A nanobody against a helical face of a ferritin/DPS protein

A lone tryptophan marks one end of this site, a mostly helical surface on a ferritin/DPS domain-containing protein from the Patescibacteria group. Beside it runs a band of leucines and an isoleucine, bordered by charged and polar side chains. The structures and binding effects described here are all predicted by computation, and none has been measured.

The target sequence is: MKNVNYNLIKMLHNTLDDEWRIHKFYIKDAKSGCKECAKIMERICMDLERHLRMLTKELQSHAKKGLK

The starting binder, a 125-residue nanobody, is: DVQLVESGGGSVQAGGSLRLSCAASGKTDRIKLMGWFRQAPGKEREGVAAGVMRVDLRYYADSVKGRFTVSLDNAENTVYLQMNSLKPEDTALYYCAAGLKLGVDFLDESAFNYWGQGTQVTVSS

Predicted structure:
């Protein structure tokens, strides 16, 4: 099995965690003291959502062949 | 700290359909993977289908591809298994499972941290 599948899965895992932390904690923390930080965190979250879509699409193609 | 409750099991004739449900409660924020395993009498438990939370990525055992569909409701932390074209060999105790990590084999038991009690599916010929 190719390392590329492992790397894509690991990127998906880490990106899911980062998006979760931003939604759960970071935007709220930033709004309490830094409006510009909150805007940055919201923008990063949008980028991570796009990355999740890219990773998922490629992994869907690989999963049709069976991941190993 | 995570509890899984399965429902929807029952008896059906070969060729029939059943839909299983599993609701997760408790500290569900960190669940990344939900899936289904089954164990027939005298056999080892085997992975059936699994889905990654929050994205549309699904995995199936070869024996069920094209017949079973796993789906997820992320808002309710619920996983479903639609089982069509059922065969007597699908008879088993079906377990819901939830995992906190994504490994390379999403149908390996080691990917899952929490387990339900199981729901019986019986397919008669």
């Amino acid at each position: 099995m190719k390392n590329v599948n492992y790397n894509l899965i690991k990127m998906l895992h880490n990106t899911l965690d980062d998006e979760w932390r931003i939604h759960k904690f970071y935007i709220k923390d930033a709004k309490s003291g830094c409006k510009e930080c909150a805007k940055i965190m919201e923008r990063i979250c949008m980028d991570l959502e796009r990355h999740l879509r890219m990773l998922t699409k490629e992994l869907q193609s690989h999963a049709k062949k069976g991941l190993k | 700290d995570v509890q899984l409750v399965e429902s929807g099991g029952g008896s059906v004739q070969a060729g029939g359909s059943l839909r299983l449900s599993c609701a997760a409660s408790g500290k569900t924020d960190r669940i990344k993977l939900m899936g289904w395993f089954r164990q027939a009498p005298g056999k080892e438990r085997e992975g059936v289908a699994a889905g990654v939370m929050r994205v549309d990525l699904r995995y199936y055992a070869d024996s069920v591809k094209g017949r079973f569909t796993v789906s997820l409701d992320n808002a309710e932390n619920t996983v479903y298994l639609q089982m069509n074209s059922l065969k007597p060999e699908d008879t088993a105790l079906y377990y819901c499972a939830a995992g906190l990590k994504l490994g390379v084999d999403f149908l390996d038991e080691s990917a899952f941290n929490y387990w339900g009690q199981g729901t019986q599916v019986t397919v008669s010929s």

Numbering is sequential along each chain and follows no antibody scheme. In the starting model, the binder's CDR1 loop meets the target's Trp20 and nearby charges, CDR2 reaches from Glu19 across to Leu67, and CDR3 lies along the helix from Tyr6 to His13. Replacements are always in the binder, and each candidate is built on and compared with the best design so far.

The first candidate has glutamine in place of Lys101, in CDR3, and computed binding is essentially unchanged. Both side chains rest against the target's His13. Glutamine adds a hydrogen bond to it, and the backbone of the binder's Asp29 gains one to Trp20, but these bring no net benefit, so lysine stays.

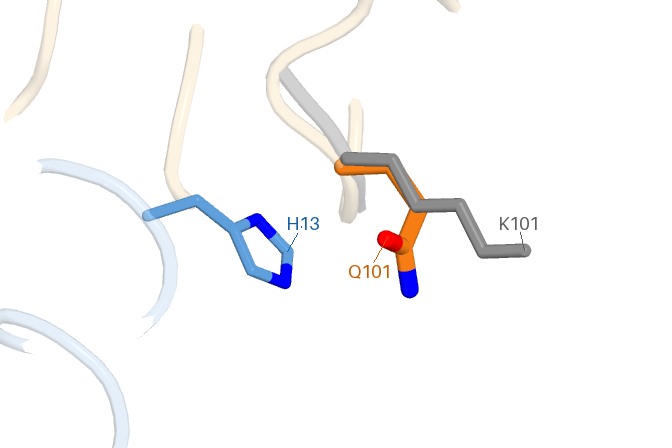
Glutamine in place of Lys101 beside the target's His13, with the old side chain gray, the new one orange and target residues blue. The close-ups each come from a single predicted structure, whose polar contacts are dashed; some don't hold up in repeat predictions, and the text doesn't count them.

With tryptophan in place of Leu102, computed binding goes down sharply. This CDR3 leucine sits against the target's Leu12 and His13, with its backbone hydrogen-bonded to the histidine. The variant cannot be placed reliably on the target, perhaps because the indole is too large for that space.

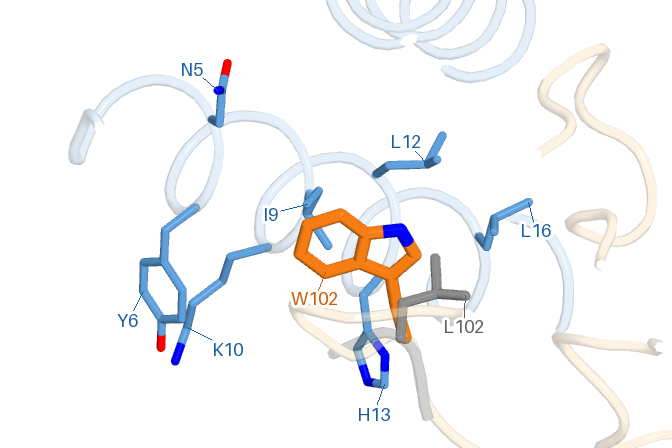
Tryptophan in place of Leu102, overlaid on the earlier pose near the target's Ile9, Leu12, His13 and Leu16.

Glutamine in place of Leu57, in CDR2, is strongly disfavored by the calculation. The leucine lies against the target's Leu59 and Gln60, whereas the variant has no dependable binding position. A polar amide is probably a poor cover for the target's leucine.

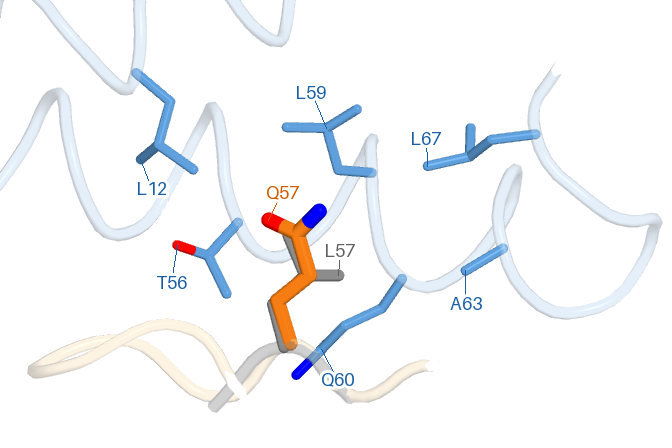
Glutamine in place of Leu57, overlaid on the earlier pose near the target's Leu59, Gln60 and Ala63.

Histidine in place of Phe106, in CDR3, is expected to reduce affinity greatly. The phenyl ring covers the target's Ile9, and a smaller, more polar ring presumably does this less well, though the new complex is too uncertain to inspect.

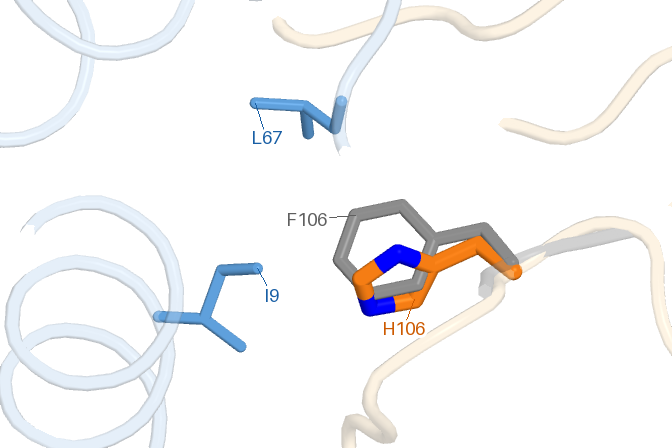
Histidine in place of Phe106, overlaid on the earlier pose with the target's Ile9 and Leu67.

The next candidate combines serine in place of Arg54, arginine in place of Leu57 and alanine in place of Leu102, and the modelled interface deteriorates severely. Arg54, in CDR2, forms a salt bridge with the target's Glu19, leans on Leu16 and hydrogen-bonds to that residue's backbone. Serine lacks the charge and reach for this, and both hydrophobic leucines go as well. No reliable arrangement emerges, and the causes cannot be separated here.

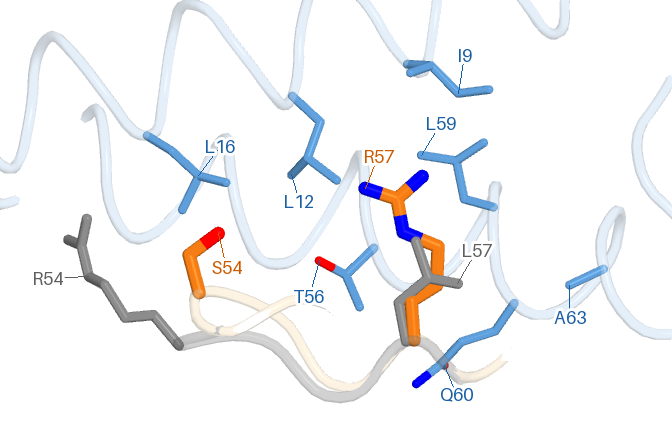
Serine in place of Arg54 and arginine in place of Leu57, overlaid on the earlier pose near the target's Leu16, Leu59 and Gln60.

Arginine in place of Leu57, taken alone, sends computed binding far down. Again there is no credible complex, so this replacement could by itself account for the previous result. Together with glutamine, it suggests that the patch around the target's Leu59 needs a nonpolar partner.

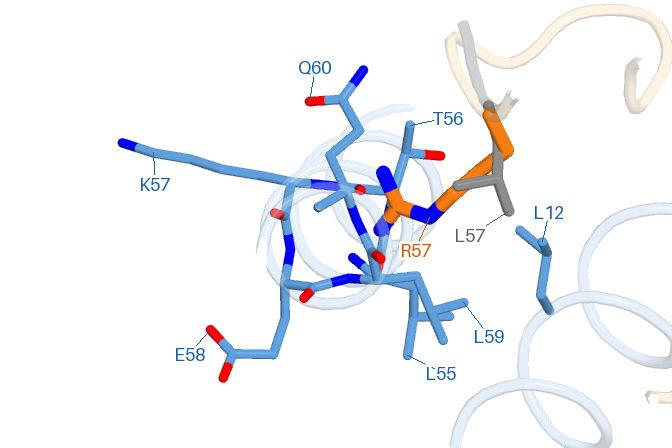
Arginine in place of Leu57, overlaid on the earlier pose near the target's Thr56, Leu59 and Gln60.

With arginine in place of Lys32, aspartate in place of Gly103 and serine in place of Asp105, the modelled interface improves. In CDR1, Arg32 keeps the lysine's salt bridge to the target's Asp17 but lies against Leu16 instead of His13. In CDR3, Asp103 only grazes Tyr6, Ile9 and Lys10, and Ser105 brushes Met1. Elsewhere the binder's Tyr59 gains contact with Gly66, while Arg54 leaves Leu16 and Val104 leaves Tyr6. Arg32 has the most substantial contacts, but the gain belongs to the set. All three are kept, making this the best design so far.

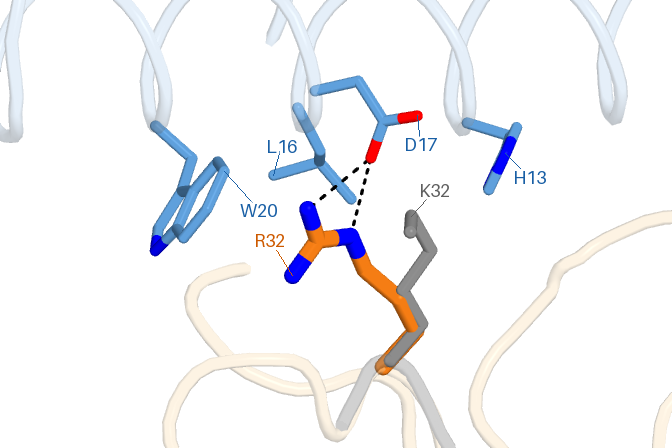
Arginine in place of Lys32, with the target's His13, Leu16, Asp17 and Trp20.

Threonine in place of Asp29, valine in place of Arg54 and glutamine in place of Asp103 are together expected to reduce affinity steeply. Asp29, in CDR1, rests on the target's Trp20 and pairs with Lys24, while Arg54 now bridges Glu19 and Glu49. Neutral side chains cannot make these salt bridges, which may be why the binder finds no convincing position.

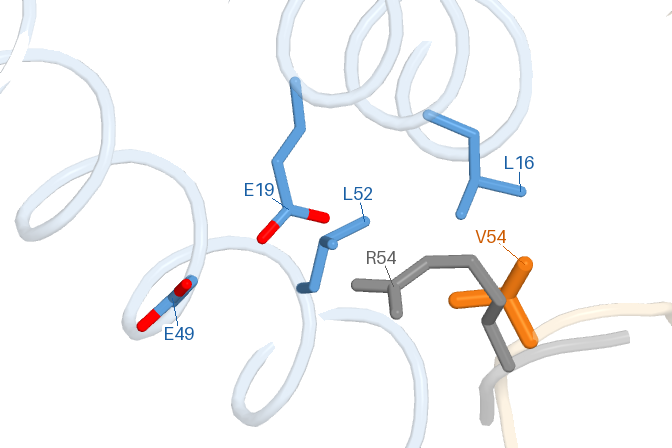
Valine in place of Arg54, with the target's Leu16, Glu19, Glu49 and Leu52.

Next come tryptophan in place of Tyr59 and isoleucine in place of both Leu100 and Val104, and computed binding goes down. Ile104 contacts the target's Met1, Asn5, Ile9 and Leu67, much more than valine does, while residue 100 stays marginal to His13. However, Trp59 in CDR2 keeps Leu67 but loses Ala63 and Gly66, and the binder's Leu102 loses its backbone hydrogen bond to His13. The added contact apparently does not offset the losses.

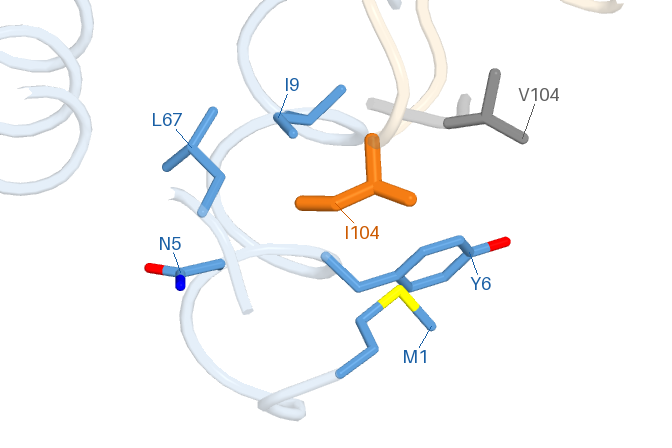
Isoleucine in place of Val104, with the target's Met1, Asn5, Tyr6, Ile9 and Leu67.

Asparagine in place of Asp29, glutamate in place of Arg54 and proline in place of Leu102 are heavily disfavored by the calculation. No trustworthy structure results, and each is suspect. Asparagine drops the charge facing the target's Lys24, glutamate would point a negative charge toward Glu19 and Glu49, and proline constrains the backbone that bonds to His13.

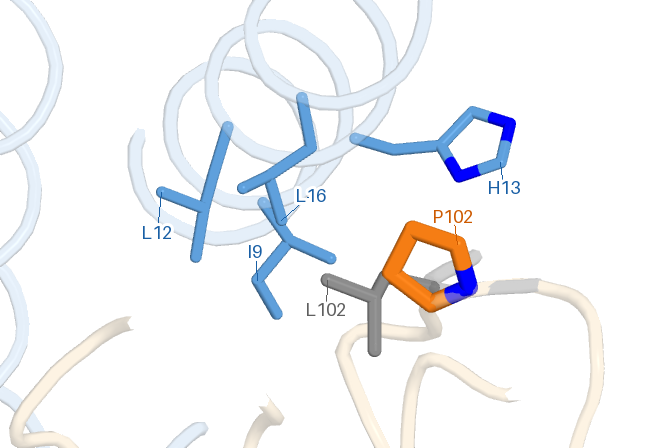
Proline in place of Leu102, overlaid on the earlier pose with the target's Ile9, Leu12, His13 and Leu16.

When tryptophan in place of Tyr59 is the only replacement, the modelled interface deteriorates. The indole reaches the target's Ala63 and Leu67 but not Gly66. Tyrosine's shape or hydroxyl may suit this helix end better, and the swap plausibly contributed to the earlier loss alongside the isoleucines.

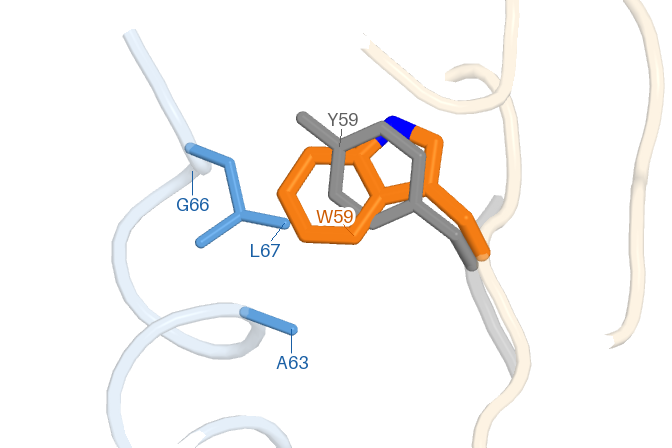
Tryptophan in place of Tyr59, with the target's Ala63, Gly66 and Leu67.

Phenylalanine in place of Leu57 is expected to enhance affinity. The ring keeps the target's Leu59 and Gln60 and extends to Ala63. Its binder neighbors adjust: Val55 moves from Thr56 to Leu52, the backbone hydrogen bond to Gln60 passes from Asp56 to Arg58, Phe106 gains the target's Leu59, and Tyr59 gives up Gly66. A larger nonpolar surface seems to fill a patch that rejects glutamine and arginine. This becomes the best design so far.

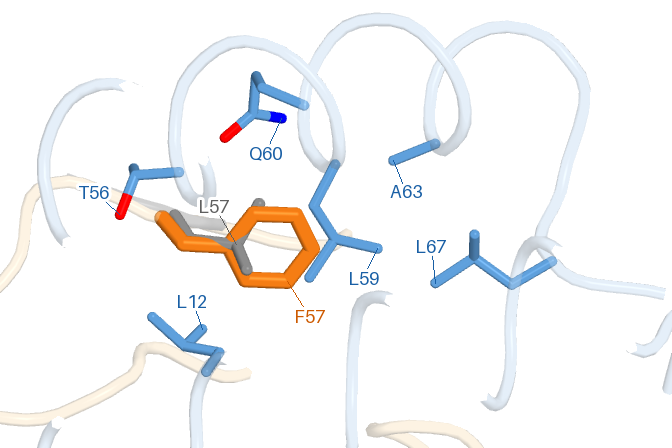
Phenylalanine in place of Leu57, near the target's Leu59, Gln60, Ala63 and Leu67.

A candidate with tyrosine in place of both Leu102 and Phe106, plus valine in place of Asp103, is disfavored by the calculation. Tyr102 lies on the target's His13, Leu16 and Asp17, losing Leu12 and the backbone hydrogen bond. Tyr106 bonds to His13 and keeps Leu67 but leaves Ile9 and Leu59, while Val103 just skims His13. The binder's Val55 and Val104 gain contacts, but Asp29 loses Trp20, Arg32 loses Leu16 and Arg54 loses Glu49. The tyrosines may be trading hydrophobic fit for more polar surroundings, although no replacement is isolated.

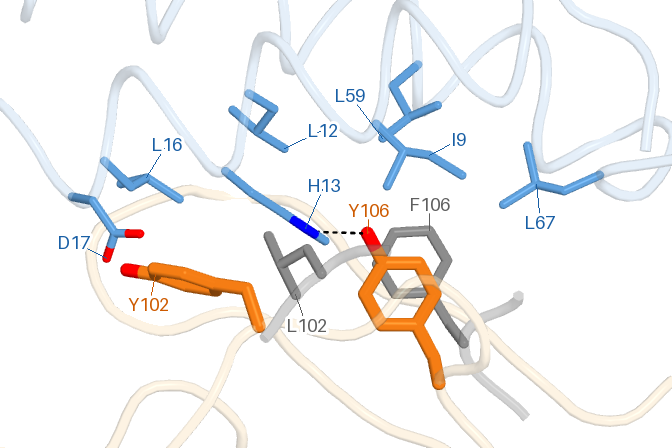
Tyrosine in place of Leu102 and Phe106, near the target's Ile9, Leu12, His13, Leu16 and Leu59.

Computed binding goes down with alanine in place of Asp29. The salt bridge to the target's Lys24 disappears and the methyl group scarcely reaches Trp20, so lost charge, lost size or both could be responsible.

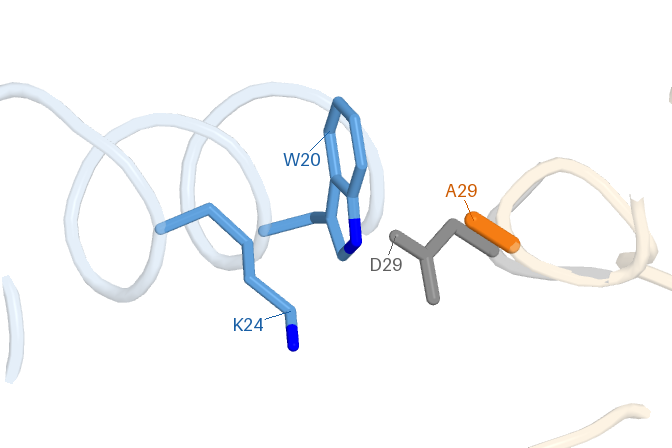
Alanine in place of Asp29, with the target's Trp20 and Lys24.

With phenylalanine in place of Asp56, in CDR2, the modelled interface deteriorates drastically. The aspartate only brushes the target's Thr56 and Gln60, yet the variant cannot be positioned with any assurance. The contacts do not explain this, though the ring might disturb the loop's shape.

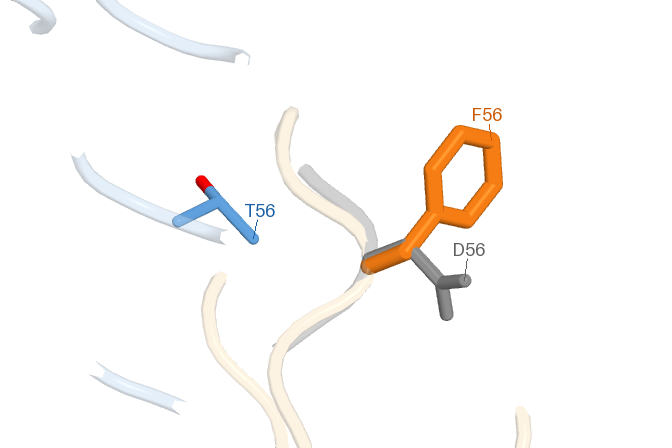
Phenylalanine in place of Asp56, overlaid on the earlier pose beside the target's Thr56.

Tyrosine in place of Asp103 is expected to reduce affinity. The ring makes only glancing contact with the target's Tyr6 and Ile9 and misses Lys10, and the binder's Tyr59 loses a hydrogen bond to the backbone of Leu67. Aspartate may benefit from the nearby lysine's charge, but no salt bridge is seen.

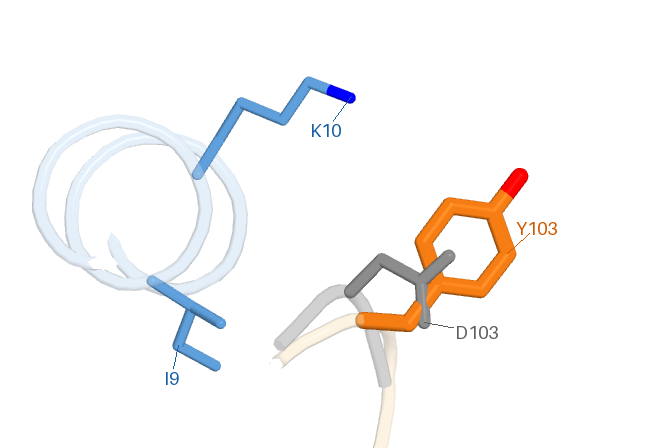
Tyrosine in place of Asp103, with the target's Ile9 and Lys10.

Leucine in place of Asp29 is disfavored by the calculation. It sits only loosely against the target's Trp20 and Lys24, and the binder's Arg54 loses its bridge to Glu49. Since both alanine and leucine fall short, the charge probably matters more than bulk here.

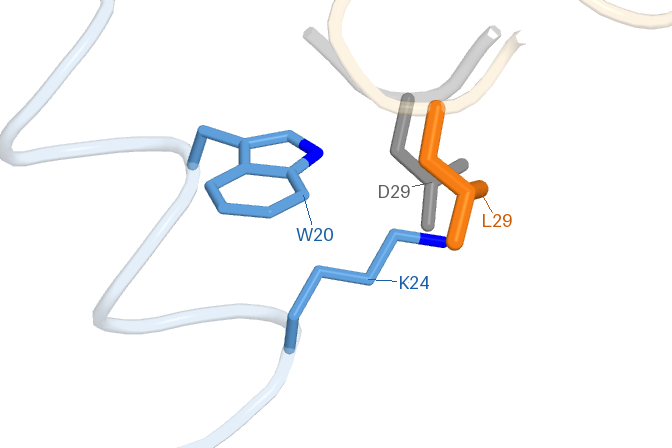
Leucine in place of Asp29, with the target's Trp20 and Lys24.

The best design overall carries Arg32, Phe57, Asp103 and Ser105. Its computed binding is far above that of the starting nanobody, though the modelled interface is only moderately certain.

Its sequence is: DVQLVESGGGSVQAGGSLRLSCAASGKTDRIRLMGWFRQAPGKEREGVAAGVMRVDFRYYADSVKGRFTVSLDNAENTVYLQMNSLKPEDTALYYCAAGLKLDVSFLDESAFNYWGQGTQVTVSS

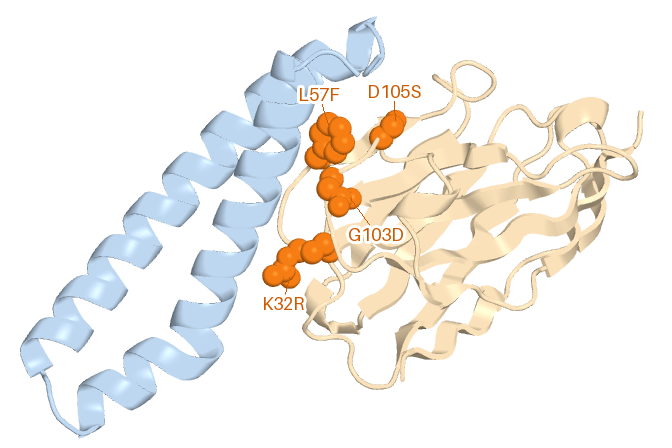
The whole final complex, with the target pale blue, the binder pale orange and side chains that differ from the start as orange spheres.

For this target, the predictions favor a hydrophobic core with matched charges beside it. The core uses binder Phe57 against the target's Leu59, Gln60 and Ala63, Leu102 against Leu12 and His13, and Phe106 across Ile9, Leu59 and Leu67, with Tyr59 at the edge by Ala63 and Leu67. Among the charges, the best model pairs binder Asp29 with Lys24 next to Trp20, Arg32 with Asp17, and Arg54 with Glu19 and Glu49, although the arginines are only ever tested along with other replacements. Position 101 accepts lysine or glutamine.

The calculations argue against polar or charged side chains at binder position 57, histidine at 106, tryptophan at 59 or 102, and nonpolar replacements for Asp29. They also disfavor phenylalanine at 56 and tyrosine at 103, so a lightly touching residue is not necessarily free to grow. Of the single replacements, added size pays off only at 57, where it extends an existing hydrophobic contact.